Designing a helical minibinder against a Streptomyces barstar domain protein

A tryptophan, the next-to-last residue in its chain, lends its broad aromatic ring to a binding site on a barstar (barnase inhibitor) domain-containing protein from Streptomyces. The rest of this target site is mostly a helical surface, joined by a strand and the loop leading into it. Every structure and binding outcome described here is a computational prediction, not a measurement.

Target sequence: MSEFWESWVDPGDVISGLPLDPYFVHERRRREVVEEMARAGFDVQEVDLSGITTERELLVMLGRSFSAPDYYGKNWDALRDVLFEQGGRAAFRIALVFSSSDAFLRAQTHGFVRSVTLLQMLARDLSDVDEGCGQLEIFYLADWE

Starting binder, 92 residues: SEEVLEIIEDMFELVIIYIEKHARRKGKGGDDDDDDIRDRFEKFLKKHGGDDDEELLEKFQELVLDILDEREVEPSPEIVFFRAIAEEFVNR

Co-folded model of the target and the binder:
Amino acid sequence: MSEFWESWVDPGDVISGLPLDPYFVHERRRREVVEEMARAGFDVQEVDLSGITTERELLVMLGRSFSAPDYYGKNWDALRDVLFEQGGRAAFRIALVFSSSDAFLRAQTHGFVRSVTLLQMLARDLSDVDEGCGQLEIFYLADWE
Amino acid sequence: SEEVLEIIEDMFELVIIYIEKHARRKGKGGDDDDDDIRDRFEKFLKKHGGDDDEELLEKFQELVLDILDEREVEPSPEIVFFRAIAEEFVNR
């Protein structure tokens, strides 16, 4: 069993009143999420979705957030390779905080749902007990009702 | 519509992942009945896959809430997610 899992940080233990994954959190809690996740040792990556109209545009922004190489193919397989390569060098904890998530949802509903699904699968793959190399926690902020 | 069916299929996979994470957080091992949940989803698609988008999404939400309730899993994130999706599709 990897020692990484003995230091696993559950966001539900750090942020009060946080539901289980996926974390759909009201925008008013943005500062709390960023500050508490940073205090818990996460590298916080804030991404503003207000201008996103497609899944591909999200993949472009994520490549920037994760410092992807110039040859990054802007697809989910490529994003996966970027993060697994990073985790192979040093285990990481990243908190990905999306603001204005409802803008993307409205602009391309299927692309948003697919992105949430694939990000959750990526987080699970990164955390695989036998082959885990990183913790990825994702927060979808908006004026949720 | 085909787009709504694809969305529902993706959302169902999120439900499976969500349930699996919930079981792991509680330290539950081994007793996995995902096949039963997937069978229920197949039956749902056969029965309701031809419904209009609003009705299909409402019935899907009922299915997910029933599954989560049976598994004693809190529905809050799923409710927010499904309401946002339904509102965007109905108002398009």

The binder approaches with its first and fourth helices. Helix 1 runs along the target from Thr109 to Arg124 and also reaches the target's Leu20 and Asp21. Helix 4 faces the target's Phe24, Leu105, Phe112 and Trp144. All mutations are in the binder, and each variant is built on, and compared with, the best design so far.

1. Asp10→Gln reduces predicted binding. In helix 1, Asp10 forms a hydrogen bond with the target's His110, and its backbone forms another with the target's Thr117. Glutamine is longer and uncharged, so it may be a poorer partner for the histidine. The variant has no reliable pose from which to read new contacts.

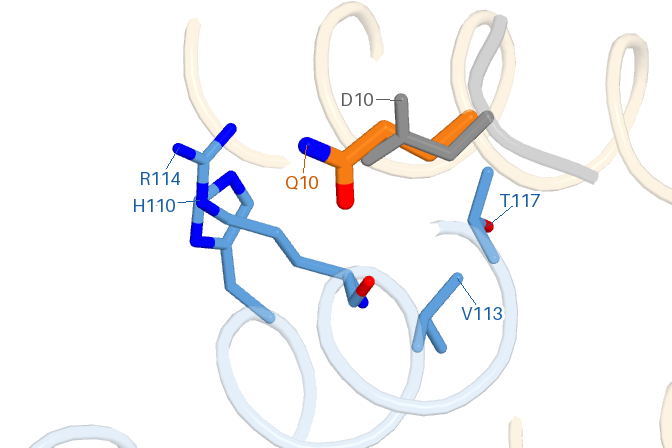
Asp10→Gln beside the target's His110, Val113, Arg114 and Thr117, with the old side chain in gray, the new one in orange and target residues in blue. Dashes in these pictures mark polar contacts in a single prediction; the discussion ignores those that don't recur across predictions.

2. With Leu14→Arg, predicted binding is reduced. Leu14, further along helix 1, rests against the target's Val116, Thr117 and Gln120, and the arginine variant cannot be placed with confidence. A likely explanation is that this spot shields a side chain from water, which suits leucine but is costly for a charged group.

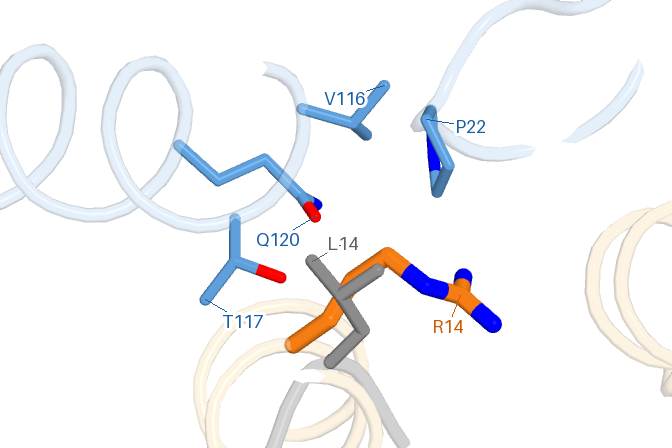
Leu14→Arg with the target's Pro22, Val116, Thr117 and Gln120.

3. Ile7→Gln + Phe81→Tyr greatly reduces predicted binding. Ile7 in helix 1 touches the target's Thr109, His110 and Val113, while Phe81 in helix 4 lies against the target's Phe24, Phe112 and Val113. Both mutations add polar groups where nonpolar side chains sat, and no dependable pose emerges. This variant cannot show how much each contributes.

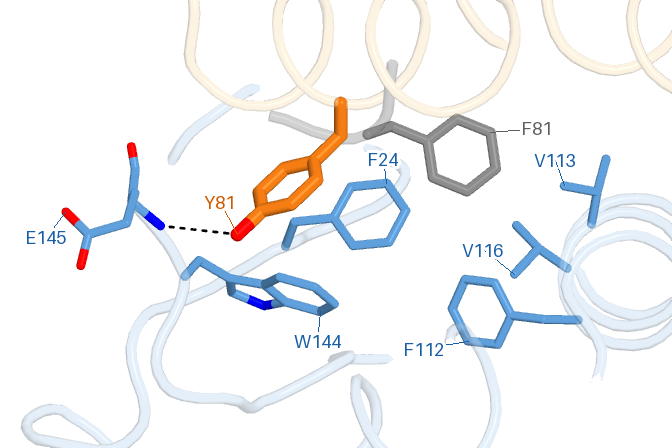
Phe81→Tyr, one of the two mutations, with the target's Phe24, Phe112, Val113 and Trp144.

4. Phe81→Asp leaves predicted binding reduced and the pose uncertain. The phenylalanine ring fills a hydrophobic patch formed by the target's Phe24, Phe112 and Val113. Aspartate probably covers too little of this surface, and none of those side chains can compensate its charge.

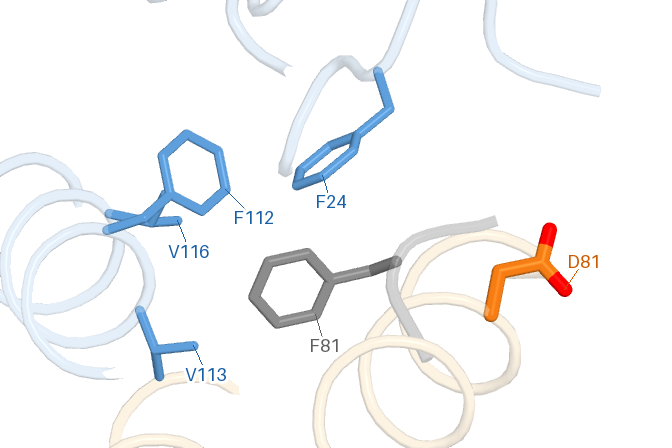
Phe81→Asp with the target's Phe24, Phe112, Val113 and Val116.

5. Arg83→Lys improves predicted binding, and this variant becomes the best design so far. Arg83 in helix 4 has no consistent contact with the target, and lysine, which keeps the positive charge, only grazes the target's Glu145. Meanwhile the binder's Ile7 loses its contact with the target's Val113. These small shifts do not explain the gain.

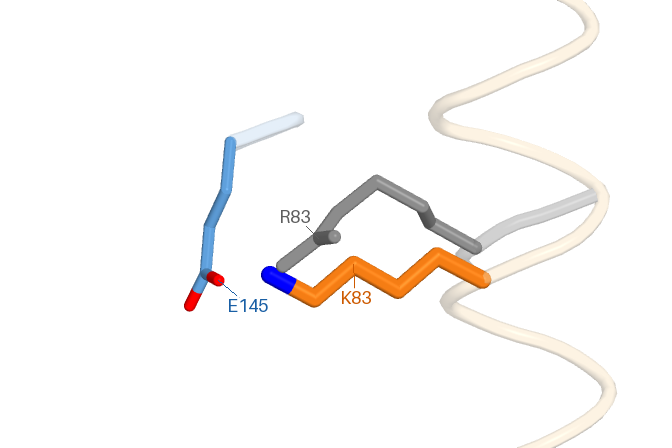
Arg83→Lys near the target's Glu145.

6. After Leu14→Glu, predicted binding is greatly reduced. The leucine's packing against the target's Val116, Thr117 and Gln120 gives way to a model with no trustworthy pose. Since charges of both signs fare poorly here, the position appears to need a nonpolar side chain.

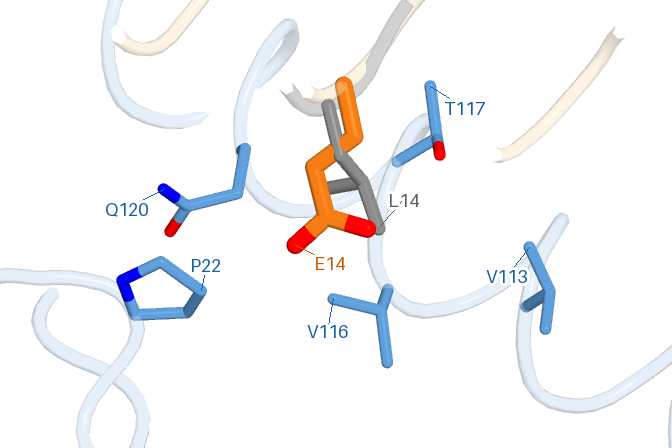
Leu14→Glu with the target's Val113, Val116, Thr117 and Gln120.

7. Ile17→Leu leaves predicted binding essentially unchanged. Ile17 in helix 1 meets the target's Gln120 and Met121; leucine keeps both contacts and also reaches the target's Arg124. The two side chains are alike in size and hydrophobicity, and this spot seems indifferent to where they branch. The best design so far keeps isoleucine.

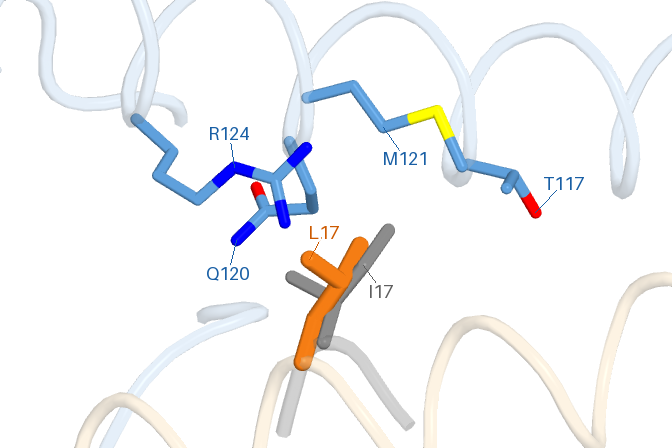
Ile17→Leu with the target's Gln120, Met121 and Arg124.

8. For Glu78→Arg, predicted binding is reduced. Both side chains at this helix 4 position only brush the target's Asp21 and Pro22, so the new positive charge gains no salt bridge with the aspartate. The binder's Ile7 regains the target's Val113, while the binder's Tyr18 loses contact with the target's Asp21. The contacts offer no clear cause for the decline.

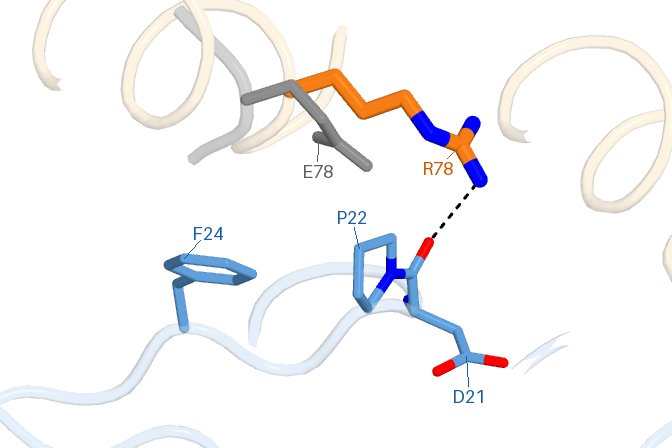
Glu78→Arg near the target's Asp21, Pro22 and Phe24.

9. Asp10→Gln, now in the design carrying Lys83, greatly reduces predicted binding. Here the aspartate lies against the target's Arg114 as well as hydrogen bonding to its His110 and Thr117. Glutamine again yields no reliable pose. A short, negatively charged side chain plausibly suits a spot flanked by histidine and arginine better than a longer neutral one does.

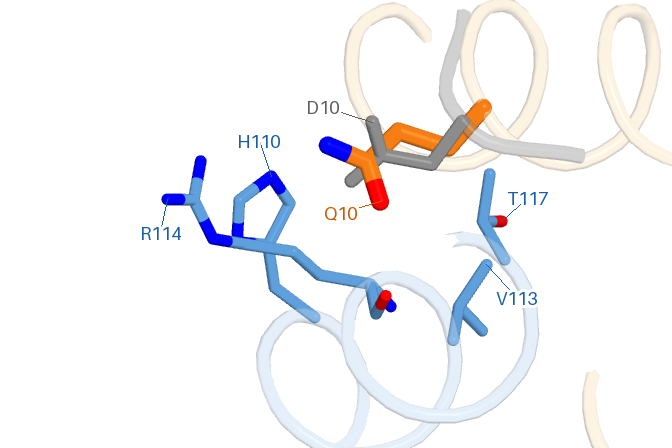
Asp10→Gln with the target's His110, Val113, Arg114 and Thr117.

10. Phe89→Ser results in reduced predicted binding. Phe89, late in helix 4, leans on the target's Thr109. Serine still touches that threonine but offers much less nonpolar surface, which may account for part of the loss. Elsewhere, a hydrogen bond between the binder's Arg24 and the target's Ser127 disappears.

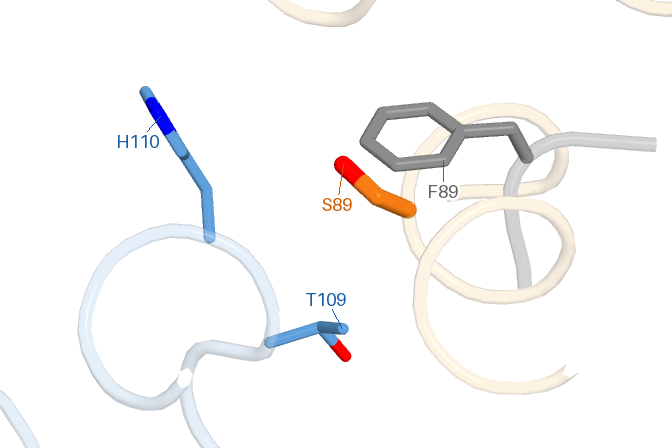
Phe89→Ser near the target's Thr109 and His110, with the old binder laid onto the new pose.

11. When Phe81→Tyr is made alone, predicted binding is reduced. Tyrosine keeps the contact with the target's Phe24 but trades the target's Phe112 and Val113 for its Trp144, suggesting that the hydroxyl is unwelcome in the hydrophobic patch. The binder's Arg92 gains a hydrogen bond to the backbone of the target's Arg106, and the binder's Arg24 loses its bond to the target's Ser127.

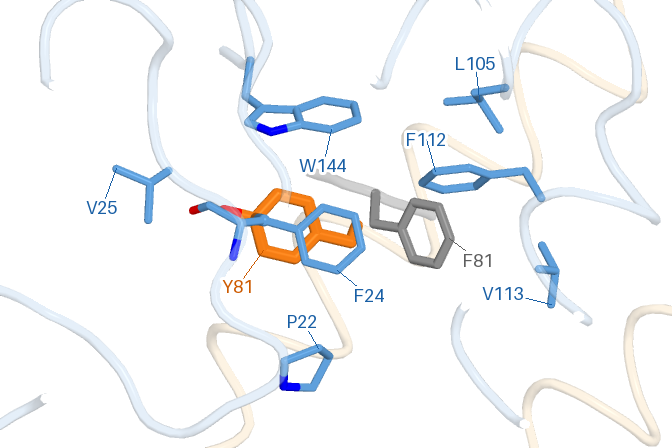
Phe81→Tyr with the target's Phe24, Phe112, Val113 and Trp144.

12. Phe89→Trp reduces predicted binding. The larger ring contacts the target's Thr109 just as phenylalanine does, and the binder's Glu13 picks up a contact with the target's Thr117, so the contacts do not explain the result. With both a smaller and a larger replacement faring worse, phenylalanine may simply fit this space best of the three.

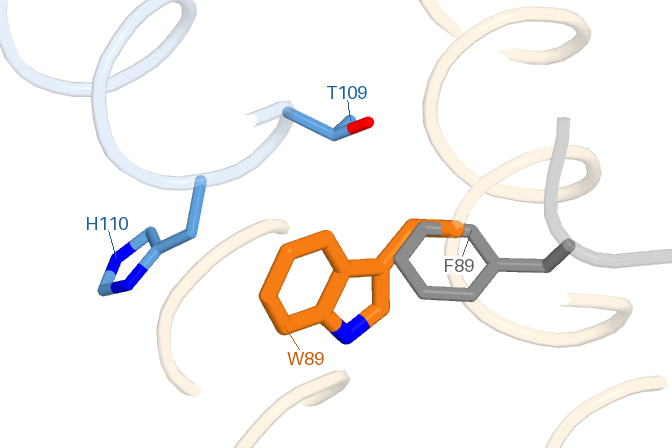
Phe89→Trp near the target's Thr109 and His110.

13. With Arg92→Asp, predicted binding is reduced. Arg92, the binder's last residue, makes only glancing contact with the target's Thr109, and aspartate makes no consistent contact at all. So small a change in contacts explains little. The charge reversal could matter at longer range, since both proteins are acidic overall.

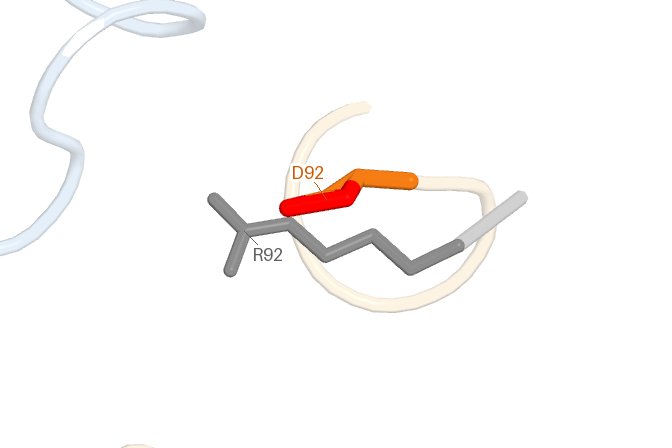
Arg92→Asp, with the old binder laid onto the new pose and no target residue near enough to be drawn.

14. Phe81→Gln greatly reduces predicted binding. The ring's contacts with the target's Phe24, Phe112 and Val113 are replaced by no dependable pose. Glutamine is neutral, so charge alone cannot be the difficulty at this position. Together with aspartate and tyrosine, it points to a patch that disfavors polar side-chain ends.

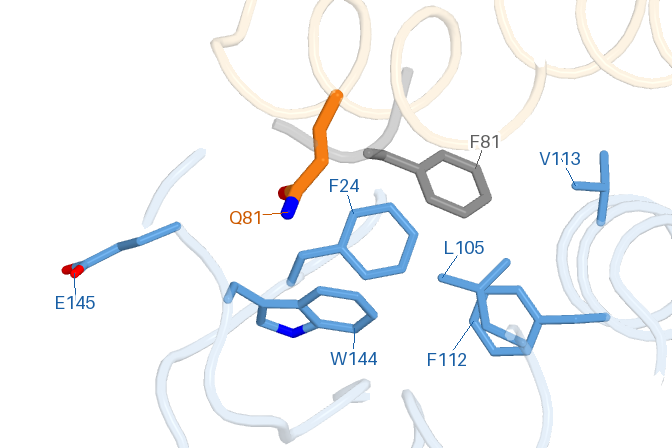
Phe81→Gln with the target's Phe24, Leu105, Phe112 and Val113.

15. Pro77→Ala brings improved predicted binding and is carried forward. Near the start of helix 4, proline touches the target's Pro19 and Phe24, whereas alanine touches its Pro22 and Phe24. The binder's Val80 and Ile7 regain the target's Phe24 and Val113, respectively. The binder's His22 gains a hydrogen bond to the target's Asp21, while the binder's Arg24 loses its bond to the target's Ser127. Removing the rigid proline ring may let the helix settle more closely against the target.

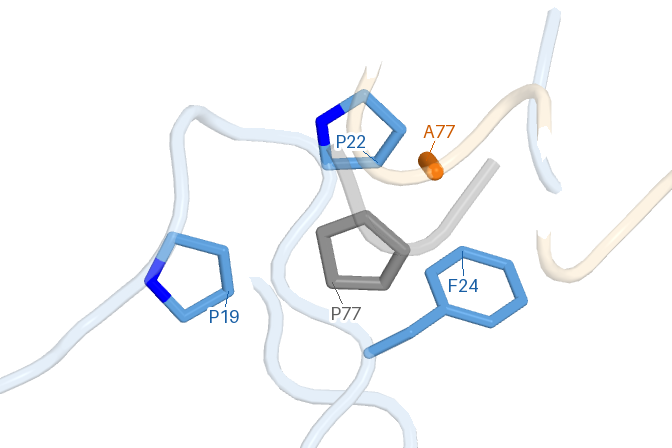
Pro77→Ala with the target's Pro19, Pro22 and Phe24.

16. Following Lys21→Tyr, predicted binding is greatly reduced. The binder's Lys21, in helix 1, lies against the target's Asp21 and forms a salt bridge with it. Tyrosine only skims the target's Asp10, Asp21 and Tyr23, and the binder's His22 loses its hydrogen bond to that Asp21. A salt bridge from the binder's Arg25 to the target's Asp10 appears but does not compensate. This acidic stretch seems to call for a positive charge at position 21.

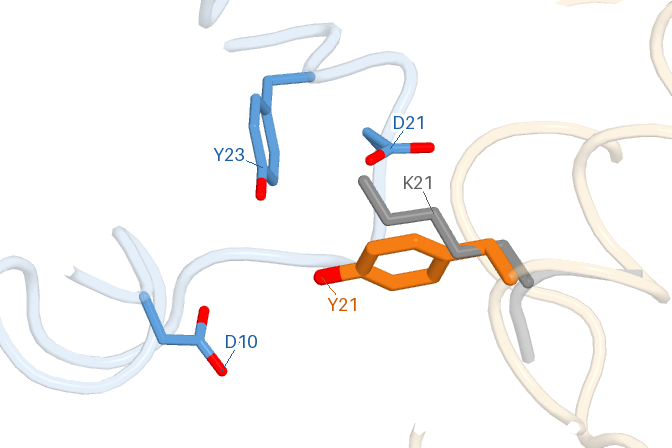
Lys21→Tyr near the target's Asp10, Asp21 and Tyr23.

17. Glu6→Leu + Phe81→Trp improves predicted binding, and both mutations enter the best design so far. In helix 1, Leu6 rests on the target's His110 as glutamate did. Trp81 keeps the target's Phe24 and adds its Pro22, but gives up its Phe112, Val113 and Val116. The binder's Lys21 and Arg25 gain salt bridges to the target's Glu137 and Asp10, respectively, and the binder's Ile17 reaches the target's Arg124. The binder's Lys21 and His22 lose some contacts with the target's Leu20–Asp21 loop. Both new side chains are largely hydrophobic, but neither can be credited separately.

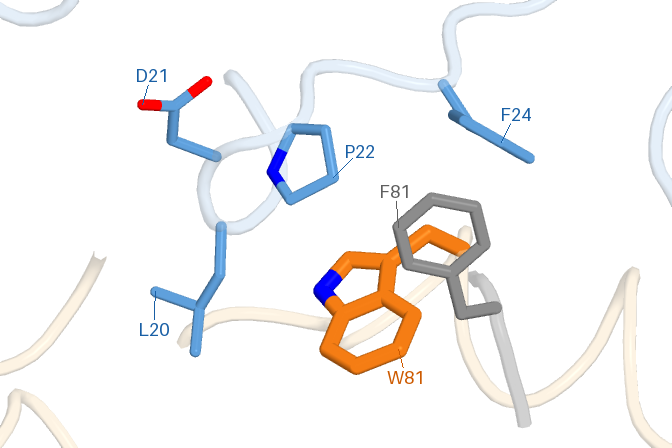
Phe81→Trp, one of the two mutations, near the target's Leu20, Pro22 and Phe24, with the old binder laid onto the new pose.

18. Asp10→Thr leaves predicted binding greatly reduced. Threonine sits against the target's Val113, Arg114 and Thr117, but the hydrogen bonds to its His110 and Thr117 are gone. Further along helix 1, the binder's Glu13, Leu14 and Ile17 lose the target's Met121, Pro22 and Arg124, respectively, although the binder's Lys21 regains packing with the target's Asp21. As with glutamine, a neutral polar group seems a poor substitute for the carboxylate, which may help hold this helix in place.

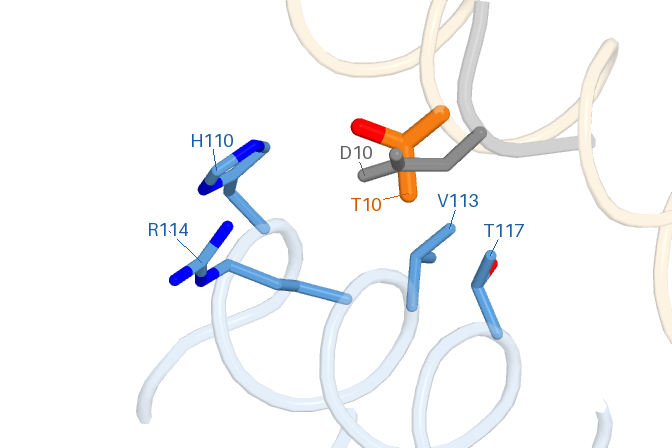
Asp10→Thr with the target's His110, Val113, Arg114 and Thr117.

19. With Trp81→Leu, predicted binding is improved, and the mutation is kept. Tryptophan lies on the target's Pro22 and Phe24; leucine keeps Phe24 and returns to the target's Phe112. The binder's Met11, Lys21 and His22 gain packing with the target's Val113, Asp21 and Leu20, respectively. The binder's Leu14 loses the target's Pro22, its Ile17 loses the target's Arg124, and its Lys21 no longer pairs with the target's Glu137. A smaller, wholly nonpolar side chain probably fits between the target's phenylalanines more easily than the bulky indole.

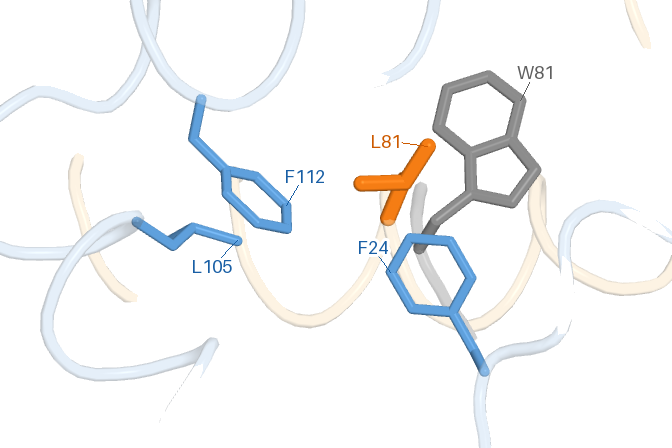
Trp81→Leu with the target's Phe24, Leu105 and Phe112, with the old binder laid onto the new pose.

The best design overall is variant 19, which differs from the start by Glu6→Leu + Pro77→Ala + Phe81→Leu + Arg83→Lys. Its predicted binding is greatly improved over the starting design, and its interface is modelled with confidence.

Final sequence: SEEVLLIIEDMFELVIIYIEKHARRKGKGGDDDDDDIRDRFEKFLKKHGGDDDEELLEKFQELVLDILDEREVEPSAEIVLFKAIAEEFVNR

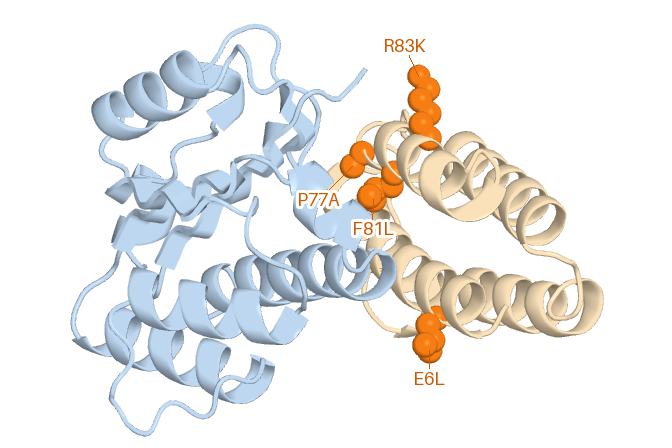
The final complex, with the target in pale blue, the binder in pale orange and the side chains that differ from the start as orange spheres.

Against this target, the predictions favor a hydrophobic center flanked by well-placed charges. Binder position 81 needs a hydrophobic side chain for the patch at the target's Phe24 and Phe112. Leucine does better there than tryptophan, though it is never compared directly with phenylalanine. Leu14 suits the target's Val116, Thr117 and Gln120, and position 17 accepts isoleucine or leucine beside the target's Met121. Alanine is preferred to proline at 77, and phenylalanine to serine or tryptophan at 89. Leu6 and Ile7 cover the target's His110, but neither position is tested alone.

Among the charged binder residues, the predictions favor Asp10 against the target's His110 and Arg114, and Lys21 against the target's Asp21. The binder's Glu20 pairs with the target's Arg124 but is untested. Lys83, Glu78 and Arg92 are each preferred to the one alternative tried, for reasons the contacts leave unclear. The changes to avoid, by these predictions, are a charge at 14, aspartate, glutamine or tyrosine at 81, and neutral replacements for the binder's Asp10 or Lys21.